# Shaping a minibinder against a flavodoxin-like protein

The target was a flavodoxin-like domain-containing protein from Methanomassiliicoccales, or possibly one domain of it.

Target sequence: MRILVMYDSFYGNTERIAKAISEGIREGGHEVDCRHQSVSGEQDFLGVHLWILGSPTRWGRPTFRFKTLVRNAVKDAGKDHDFVVFDTRFEEVHSGAADRLHRMLSKEGLRPLLPPQNFFVEGSELRSEQEEKALQLGRTIAALL

Starting binder: VSERTVPASQVDDTLLELARLGYAVRIVGDDDDAPEYVLKFAPADSPDADELLAGDSDQRAAP

Here is the predicted structure of the unmutated complex.
Amino acid sequence: MRILVMYDSFYGNTERIAKAISEGIREGGHEVDCRHQSVSGEQDFLGVHLWILGSPTRWGRPTFRFKTLVRNAVKDAGKDHDFVVFDTRFEEVHSGAADRLHRMLSKEGLRPLLPPQNFFVEGSELRSEQEEKALQLGRTIAALL
Amino acid sequence: VSERTVPASQVDDTLLELARLGYAVRIVGDDDDAPEYVLKFAPADSPDADELLAGDSDQRAAP
């Protein structure tokens, strides 16, 4: 199947998670398009089975530019897509980017394949094992397809 | 504590600019799709910043 992994990232942490998820899905024999939002448009959301969408949690939210891209993609590509959302966050954060994206997409009628997925940073870096967790998430997603 | 109201399209850039200038920033309210947002901010090394952030640990900015 053809899968989109779309993300925003400033310092590489969310990018590392997105790439690890993509690797896990490719191990399952699926095609993955893994793209940063800055080199992407609404057209990149077309012709895929699953949207995997991720942002760092900043000020309790996804980046506003990423939210806007996703909102526009829903308008243009329609609602016949499954999705998984993820974020990077500090461990004490209870509600963040993935939760808001999940709510937005579910309200629009898209189907979540899994609940929101969180990956933890400590200081400026991912906590240990978070990339391994992301790889395993990719394998889990591939098995569900 | 200072305050700015910005259009939704300018929020990302405004947040980054305020952080770069050394401000702690809070987005007021819980709306996902407002046409504009109120940003409250204070110098990060001031007592006002501590009070500004004490009410919402979810507004930390992950790297």

All structures and outcomes here were predicted by computation, and none was measured.

## The strands and the tail

Round 1 put glutamate in place of the binder's Val25 and leucine in place of Ile27, both in its second strand. The Val25 backbone had hydrogen-bonded to target Trp59, while Ile27 lay against target Trp59, Arg61 and Phe64. The predicted effect on binding was severely detrimental. No reliable pose emerged, perhaps because added charge or altered branching disturbed the fit around these aromatic rings. The starting design remained the template, the best so far and the basis for further swaps.

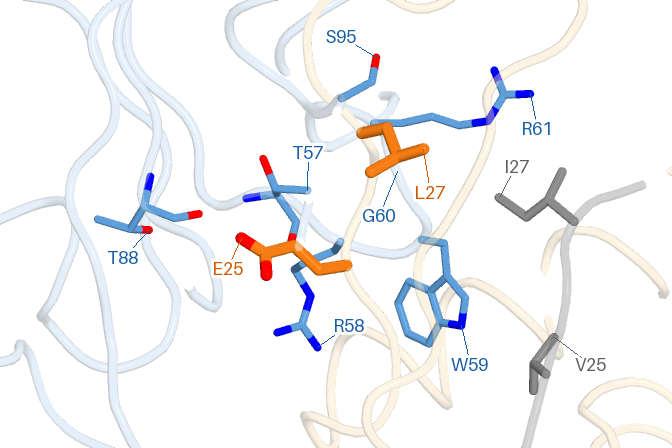
Glutamate in place of Val25 and leucine in place of Ile27, overlaid on the earlier pose, with old side chains gray, new ones orange and target residues, including Trp59 and Arg61, blue. In every panel, a dashed line is a polar contact in that particular model; the text goes by what most predictions agree on, which may be fewer bonds.

Round 2 tried proline in place of Ala61, a residue of the binder's C-terminal tail that touched target Arg58 and Trp59. Judged against the template, the swap conferred essentially no change in predicted binding and was not kept. Proline met the same partners, while a backbone hydrogen bond with target Trp59 shifted from binder Arg60 to Gln59. The tail apparently adjusted to the ring.

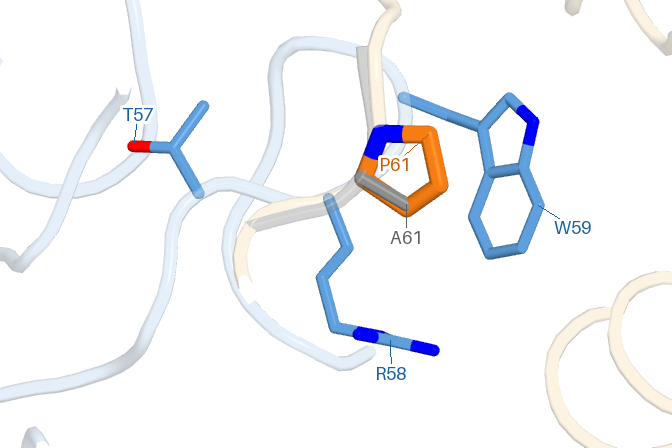
Proline in place of Ala61, beside target Thr57, Arg58 and Trp59.

Round 3 paired proline in place of Ala61 with phenylalanine in place of Tyr37, which rested on target Phe64 from the binder's third strand. This variant reduced modelled binding. Phenylalanine still reached target Phe64, but binder Asp30 and Asp31 lost backbone hydrogen bonds to the target. Since proline alone had been neutral, the missing tyrosine hydroxyl was the likely cause.

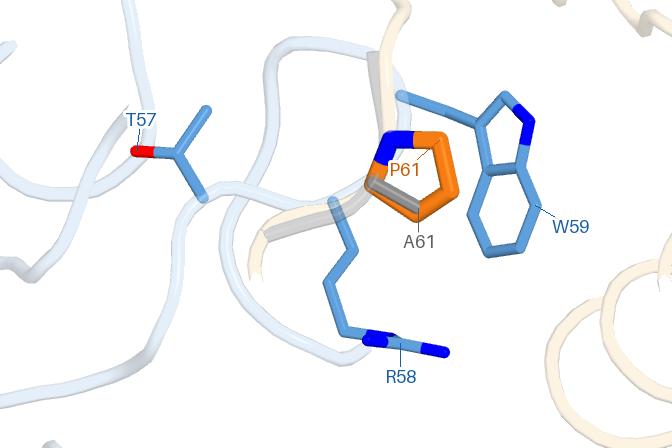
Proline in place of Ala61 in the double variant, with target Arg58 and Trp59.

Round 4 put glycine in place of Asp30, leucine in place of both Asp33 and Asp58, and proline in place of Ala61. Binder Asp30 and Asp33 had formed salt bridges with target Arg100 and Arg71, respectively, and Asp58 had bonded to the backbone of target Gly60 and His94. The variant was expected to bind far more weakly than the template. Those bonds disappeared, and the leucines leaned on target Arg71 and Val93. Removing acids opposite a basic surface plausibly hurt, although no swap could be blamed individually.

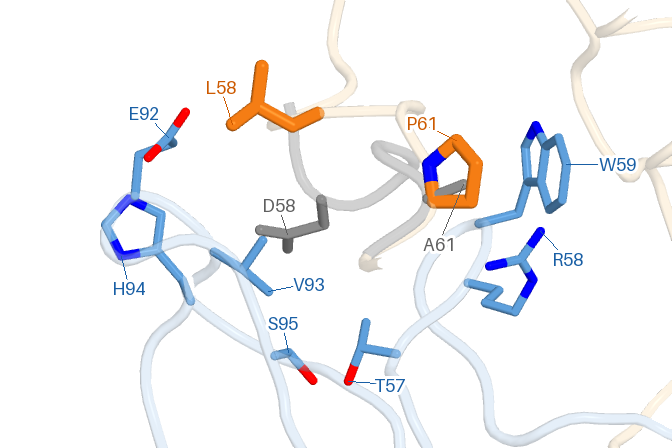
Leucine in place of Asp58 and proline in place of Ala61, near target Trp59, Val93 and His94.

## The first helix and the surrounding contacts

Round 5 introduced valine in place of Ala19, which sat in the binder's first helix without any lasting target contact. The computed effect on binding was favorable, and the variant became the template. Valine reached target Trp59, suggesting that a little extra hydrophobic bulk closed a gap beside the indole ring.

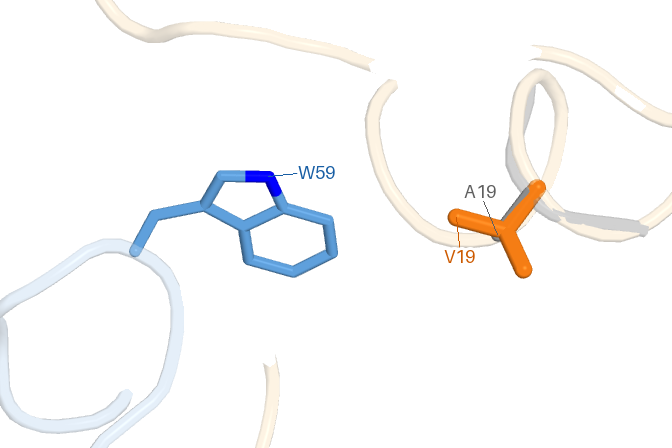
Valine in place of Ala19, with target Trp59.

Round 6 combined aspartate in place of Ile27, glycine in place of Asp33, tyrosine in place of Asp58 and valine in place of Ala62. In that order, the old residues had engaged the target at Trp59, Arg61 and Phe64; Lys67 and Arg71; Gly60 and His94; and Thr57 and Arg58. Against the template, the swaps conferred greatly diminished predicted binding. The binder could not be placed reliably. A charge in the hydrophobic patch and crowding at the tail were both possible causes.

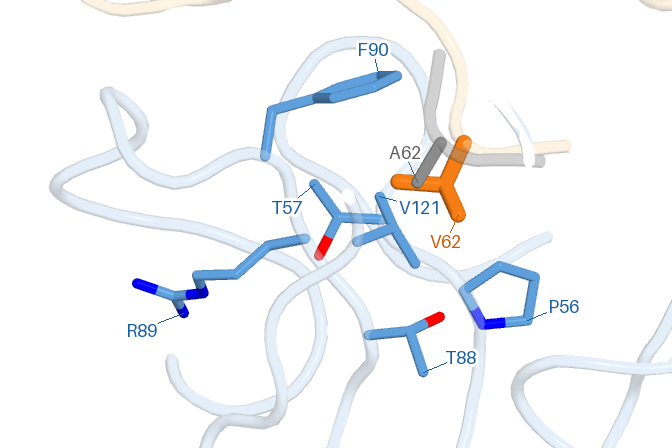
Valine in place of Ala62, among target Pro56, Thr57 and Phe90.

Round 7 put tyrosine in place of Val25, which touched target Trp59, and alanine in place of Asp33, which paired with target Lys67 and Arg71. The variant sharply reduced modelled binding. Both new residues met the old partners, but alanine could form no salt bridges, and binder Asp12 left target Phe64 for Arg58 and Trp59. The bulky ring, the lost charge or both may have shifted the binder.

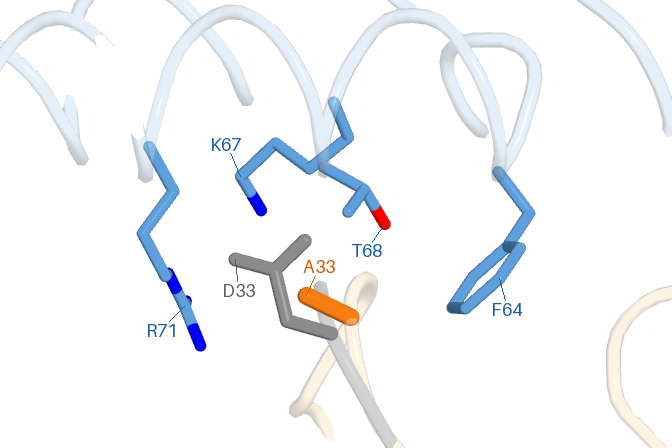
Alanine in place of Asp33 near target Lys67 and Arg71, with the old binder overlaid on the new pose.

Round 8 tried phenylalanine in place of Leu15, valine in place of Ile27, histidine in place of Tyr37 and asparagine in place of Arg60. The first three positions had together covered target Trp59 and Phe64, while Arg60 lay on target Phe90 and paired with target Glu92. Binding was predicted to be much weaker than the template's. No dependable pose remained, possibly because the aromatic patch and the tail were disturbed together.

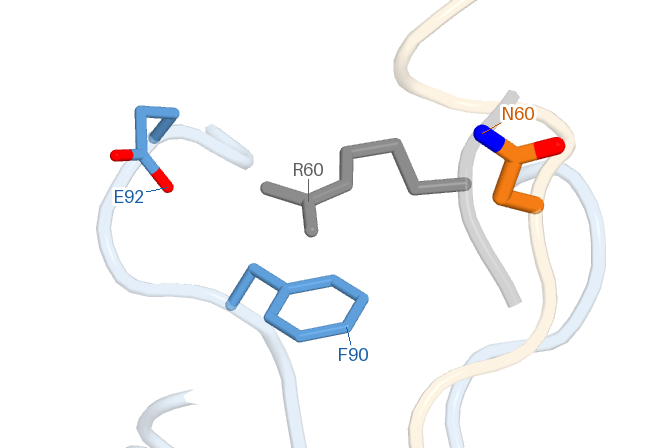
Asparagine in place of Arg60, beside target Phe90 and Glu92.

Round 9 put lysine in place of Val11, tyrosine in place of both Asp30 and Asp33, and phenylalanine in place of Ala61. The valine had touched target Phe64, the aspartates target Arg100, Lys67 and Arg71, and the alanine target Arg58 and Trp59. The modelled effect on binding was strongly detrimental. The pose became uncertain, and a less negative, bulkier binder probably suited this arginine-rich surface poorly.

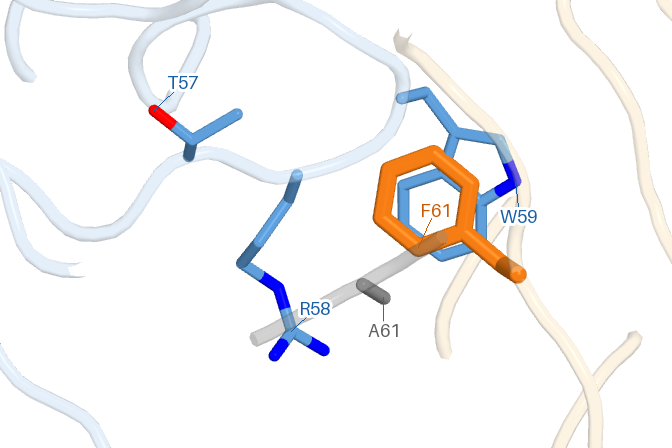
Phenylalanine in place of Ala61, overlaid on the earlier pose near target Arg58 and Trp59.

Round 10 brought alanine in place of both Leu16 and Asp50, valine in place of Ala42 and proline in place of Ala61. Only Ala61 had steadily touched the target, at Arg58 and Trp59; the others lay in the binder's helices and third strand. Judged against the template, the set conferred improved predicted binding, and all four swaps were carried forward.

Proline kept alanine's partners, and the backbone bond with target Trp59 again moved to binder Gln59. Binder Asp58 gained contact with target Val93, while binder Ser57 let go of target Glu92. These contacts did not clearly explain the gain, since proline alone had earlier been neutral and the other new residues still had no steady partners.

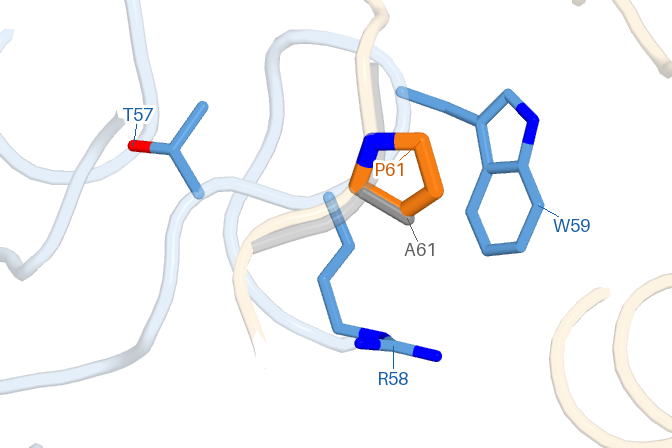
Proline in place of Ala61, next to target Thr57, Arg58 and Trp59.

## The loops and the aromatic patch

Round 11 put glutamate in place of Asp31 and proline in place of Asp58. The Asp31 backbone had bonded to target Arg61, and Asp58 had engaged target Gly60, Val93, His94 and Ser95. The variant improved computed binding and became the template. The glutamate backbone bonded to target Arg100 as well as Arg61, while proline traded the old contacts for packing against target Glu92. Proline may have stiffened the tail or relieved repulsion from that acid, but this round did not separate the swaps.

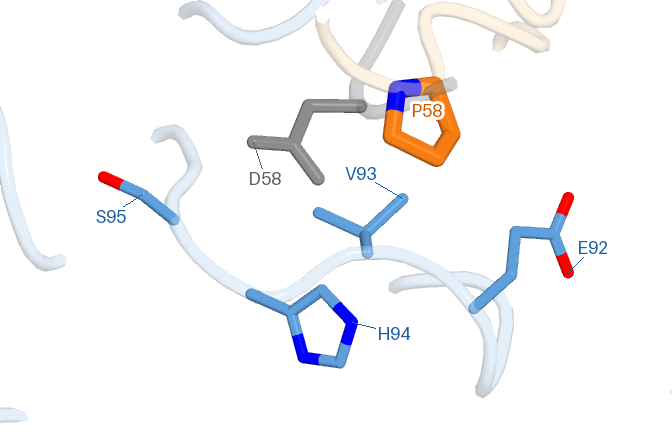
Proline in place of Asp58, alongside target Glu92 through Ser95.

Round 12 tested methionine in place of Tyr37, a neighbor of target Phe64. The variant was expected to bind more weakly than the template. Methionine still touched that ring, so contact alone seemed insufficient. Together with round 3, this suggested a preference for the whole tyrosine side chain, hydroxyl included.

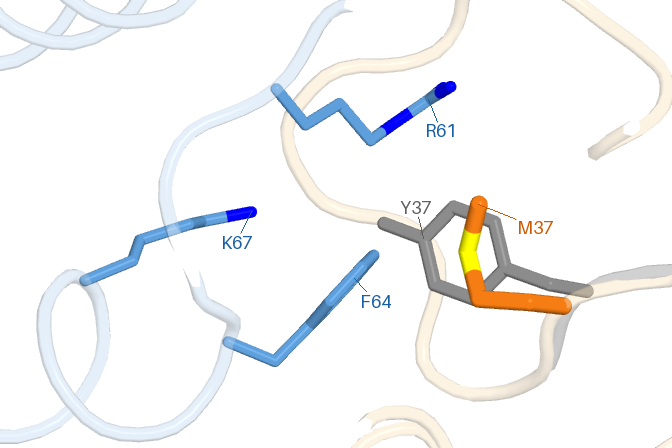
Methionine in place of Tyr37, with target Arg61, Phe64 and Lys67.

Round 13 combined threonine in place of Asp12, tryptophan in place of both Val19 and Tyr37, and serine in place of Gln59. Binder Asp12 had hydrogen-bonded to the backbone of target Phe64 and Arg65, Tyr37 had touched target Phe64, and the other two had met target Trp59. The predicted effect on binding was highly detrimental. No trustworthy pose was found. Aspartate suits the exposed backbone amides at the start of a helix, so its loss may have mattered, as may the bulk of the tryptophans.

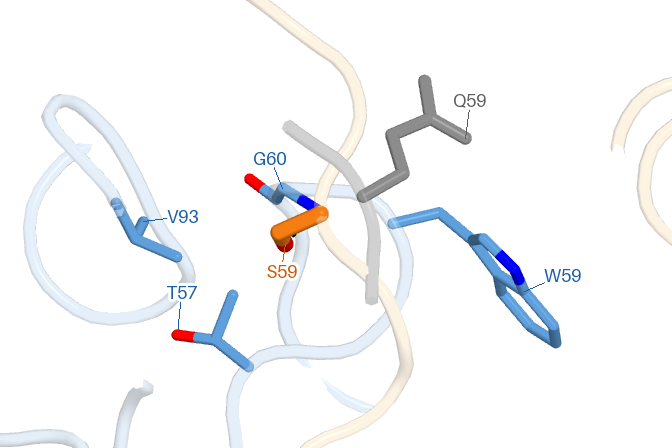
Serine in place of Gln59, near target Trp59 and Gly60.

Round 14 put glutamine in place of Ala62, whose backbone bonded to target Thr57 and Arg58. Relative to the template, the swap conferred much poorer modelled binding. Glutamine only grazed target Pro56, Arg58 and Phe90, and binder Gln59, Pro61 and Pro63 each lost contacts. The site probably lacked room for a long side chain, which then loosened the surrounding tail.

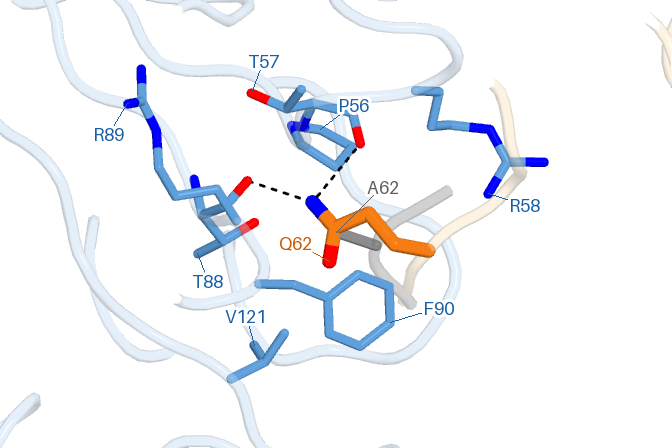
Glutamine in place of Ala62, among target Pro56, Thr57, Arg58 and Phe90.

Round 15 paired alanine in place of Leu15, which pressed against target Trp59, with tyrosine in place of Arg26, which merely brushed it. The variant greatly reduced predicted binding. Alanine still met the ring, whereas tyrosine made no lasting contact. Thinner hydrophobic cover was a plausible cause, though the tyrosine could also have contributed.

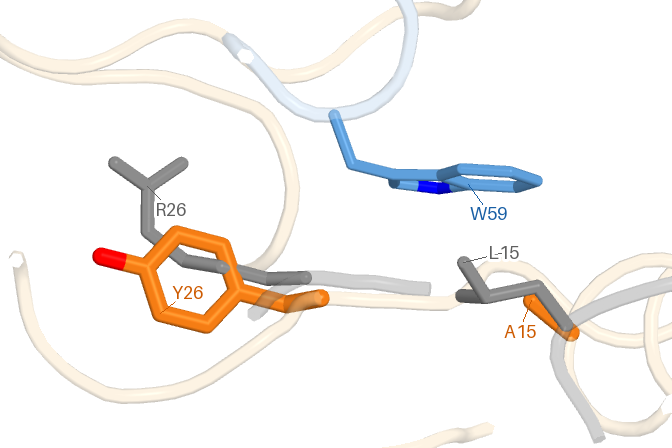
Alanine in place of Leu15 and tyrosine in place of Arg26, with target Trp59.

Round 16 tried aspartate in place of Gln59, which lay against target Trp59 and shared a backbone hydrogen bond with it. Far weaker binding than the template's was predicted. Aspartate kept the packing but lost the bond, and the backbone of binder Ala62 no longer bonded to target Arg58. A short, charged side chain presumably sat less comfortably beside the indole than a longer, neutral one.

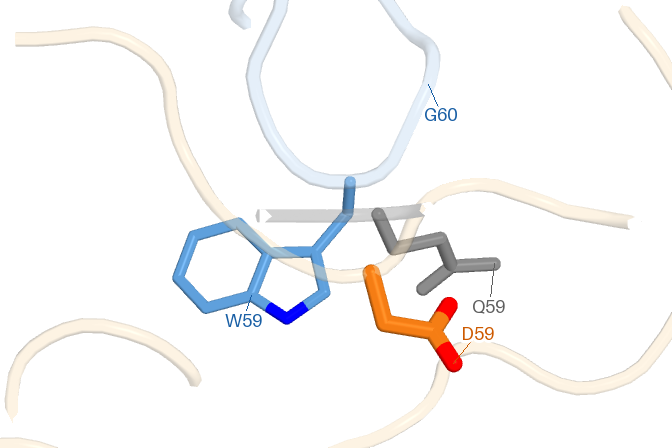
Aspartate in place of Gln59, beside target Trp59 and Gly60.

Round 17 put phenylalanine in place of Val19, methionine in place of Glu31, glutamate in place of Asp32 and alanine in place of Pro63. In that order, the old residues had met the target at Trp59; Arg61 and Arg100; Lys67, Arg100 and Arg103; and Tyr11, Asn13, Phe90, Val121 and Ser124. The computed effect on binding was severely detrimental. With no credible pose, the cause stayed unclear, though crowding at the helix or a weakened tail anchor was possible.

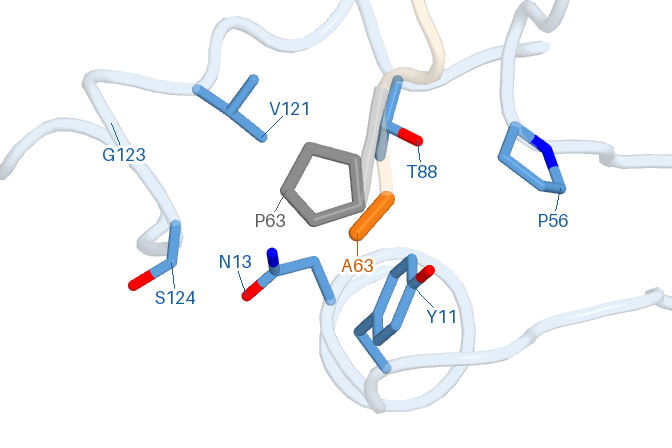
Alanine in place of Pro63, among target Tyr11, Asn13, Val121 and Ser124.

Round 18 restored aspartate in place of Glu31, whose backbone bonded to target Arg61 and Arg100. Judged against the template, the swap conferred no appreciable change in predicted binding, so glutamate stayed. Aspartate held only the bond to target Arg61. Either acid apparently served, pointing to binder Pro58 as the likely source of the gain in round 11.

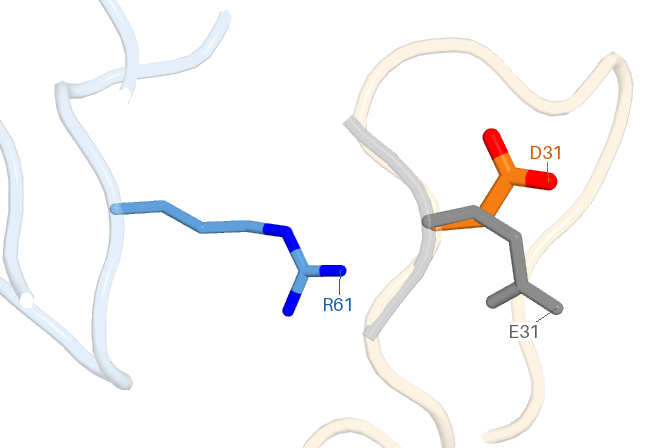
Aspartate in place of Glu31, with target Arg61.

## The whole interface

The best design was the template from round 11, predicted to bind far better than the start. Its new residues were Ala16, Val19, Glu31, Val42, Ala50, Pro58 and Pro61.

Final binder: VSERTVPASQVDDTLAELVRLGYAVRIVGDEDDAPEYVLKFVPADSPDAAELLAGDSPQRPAP

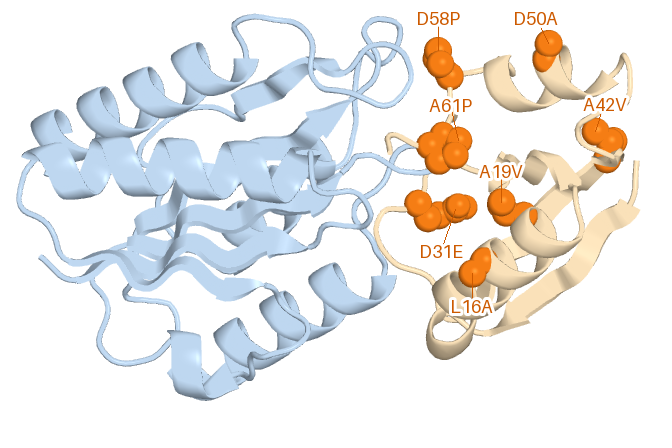
The final complex, with the target pale blue, the binder pale orange and side chains that differ from the start as orange spheres.

The predictions favored moderately sized hydrophobic side chains around target Trp59 and Phe64, supplied by binder Val11, Leu15, Val19, Val25 and Ile27. Beside them, binder Tyr37 outperformed its replacements, and Asp12 held the target's backbone. Acids at binder positions 30, 32 and 33 complemented target Lys67, Arg71, Arg100 and Arg103, while position 31 accepted either acid. In the binder's tail, the favored arrangement was proline at 58, neutral glutamine at 59, arginine at 60 facing target Glu92, alanine or proline at 61, small alanine at 62 and a well-packed proline at 63.

The clearest things to avoid were a long side chain at binder position 62, aspartate at 59 and loss of tyrosine at 37. The predictions also disfavored stripping the acidic loop or adding charges and large rings around the target's aromatic patch, although that evidence came only from combined swaps.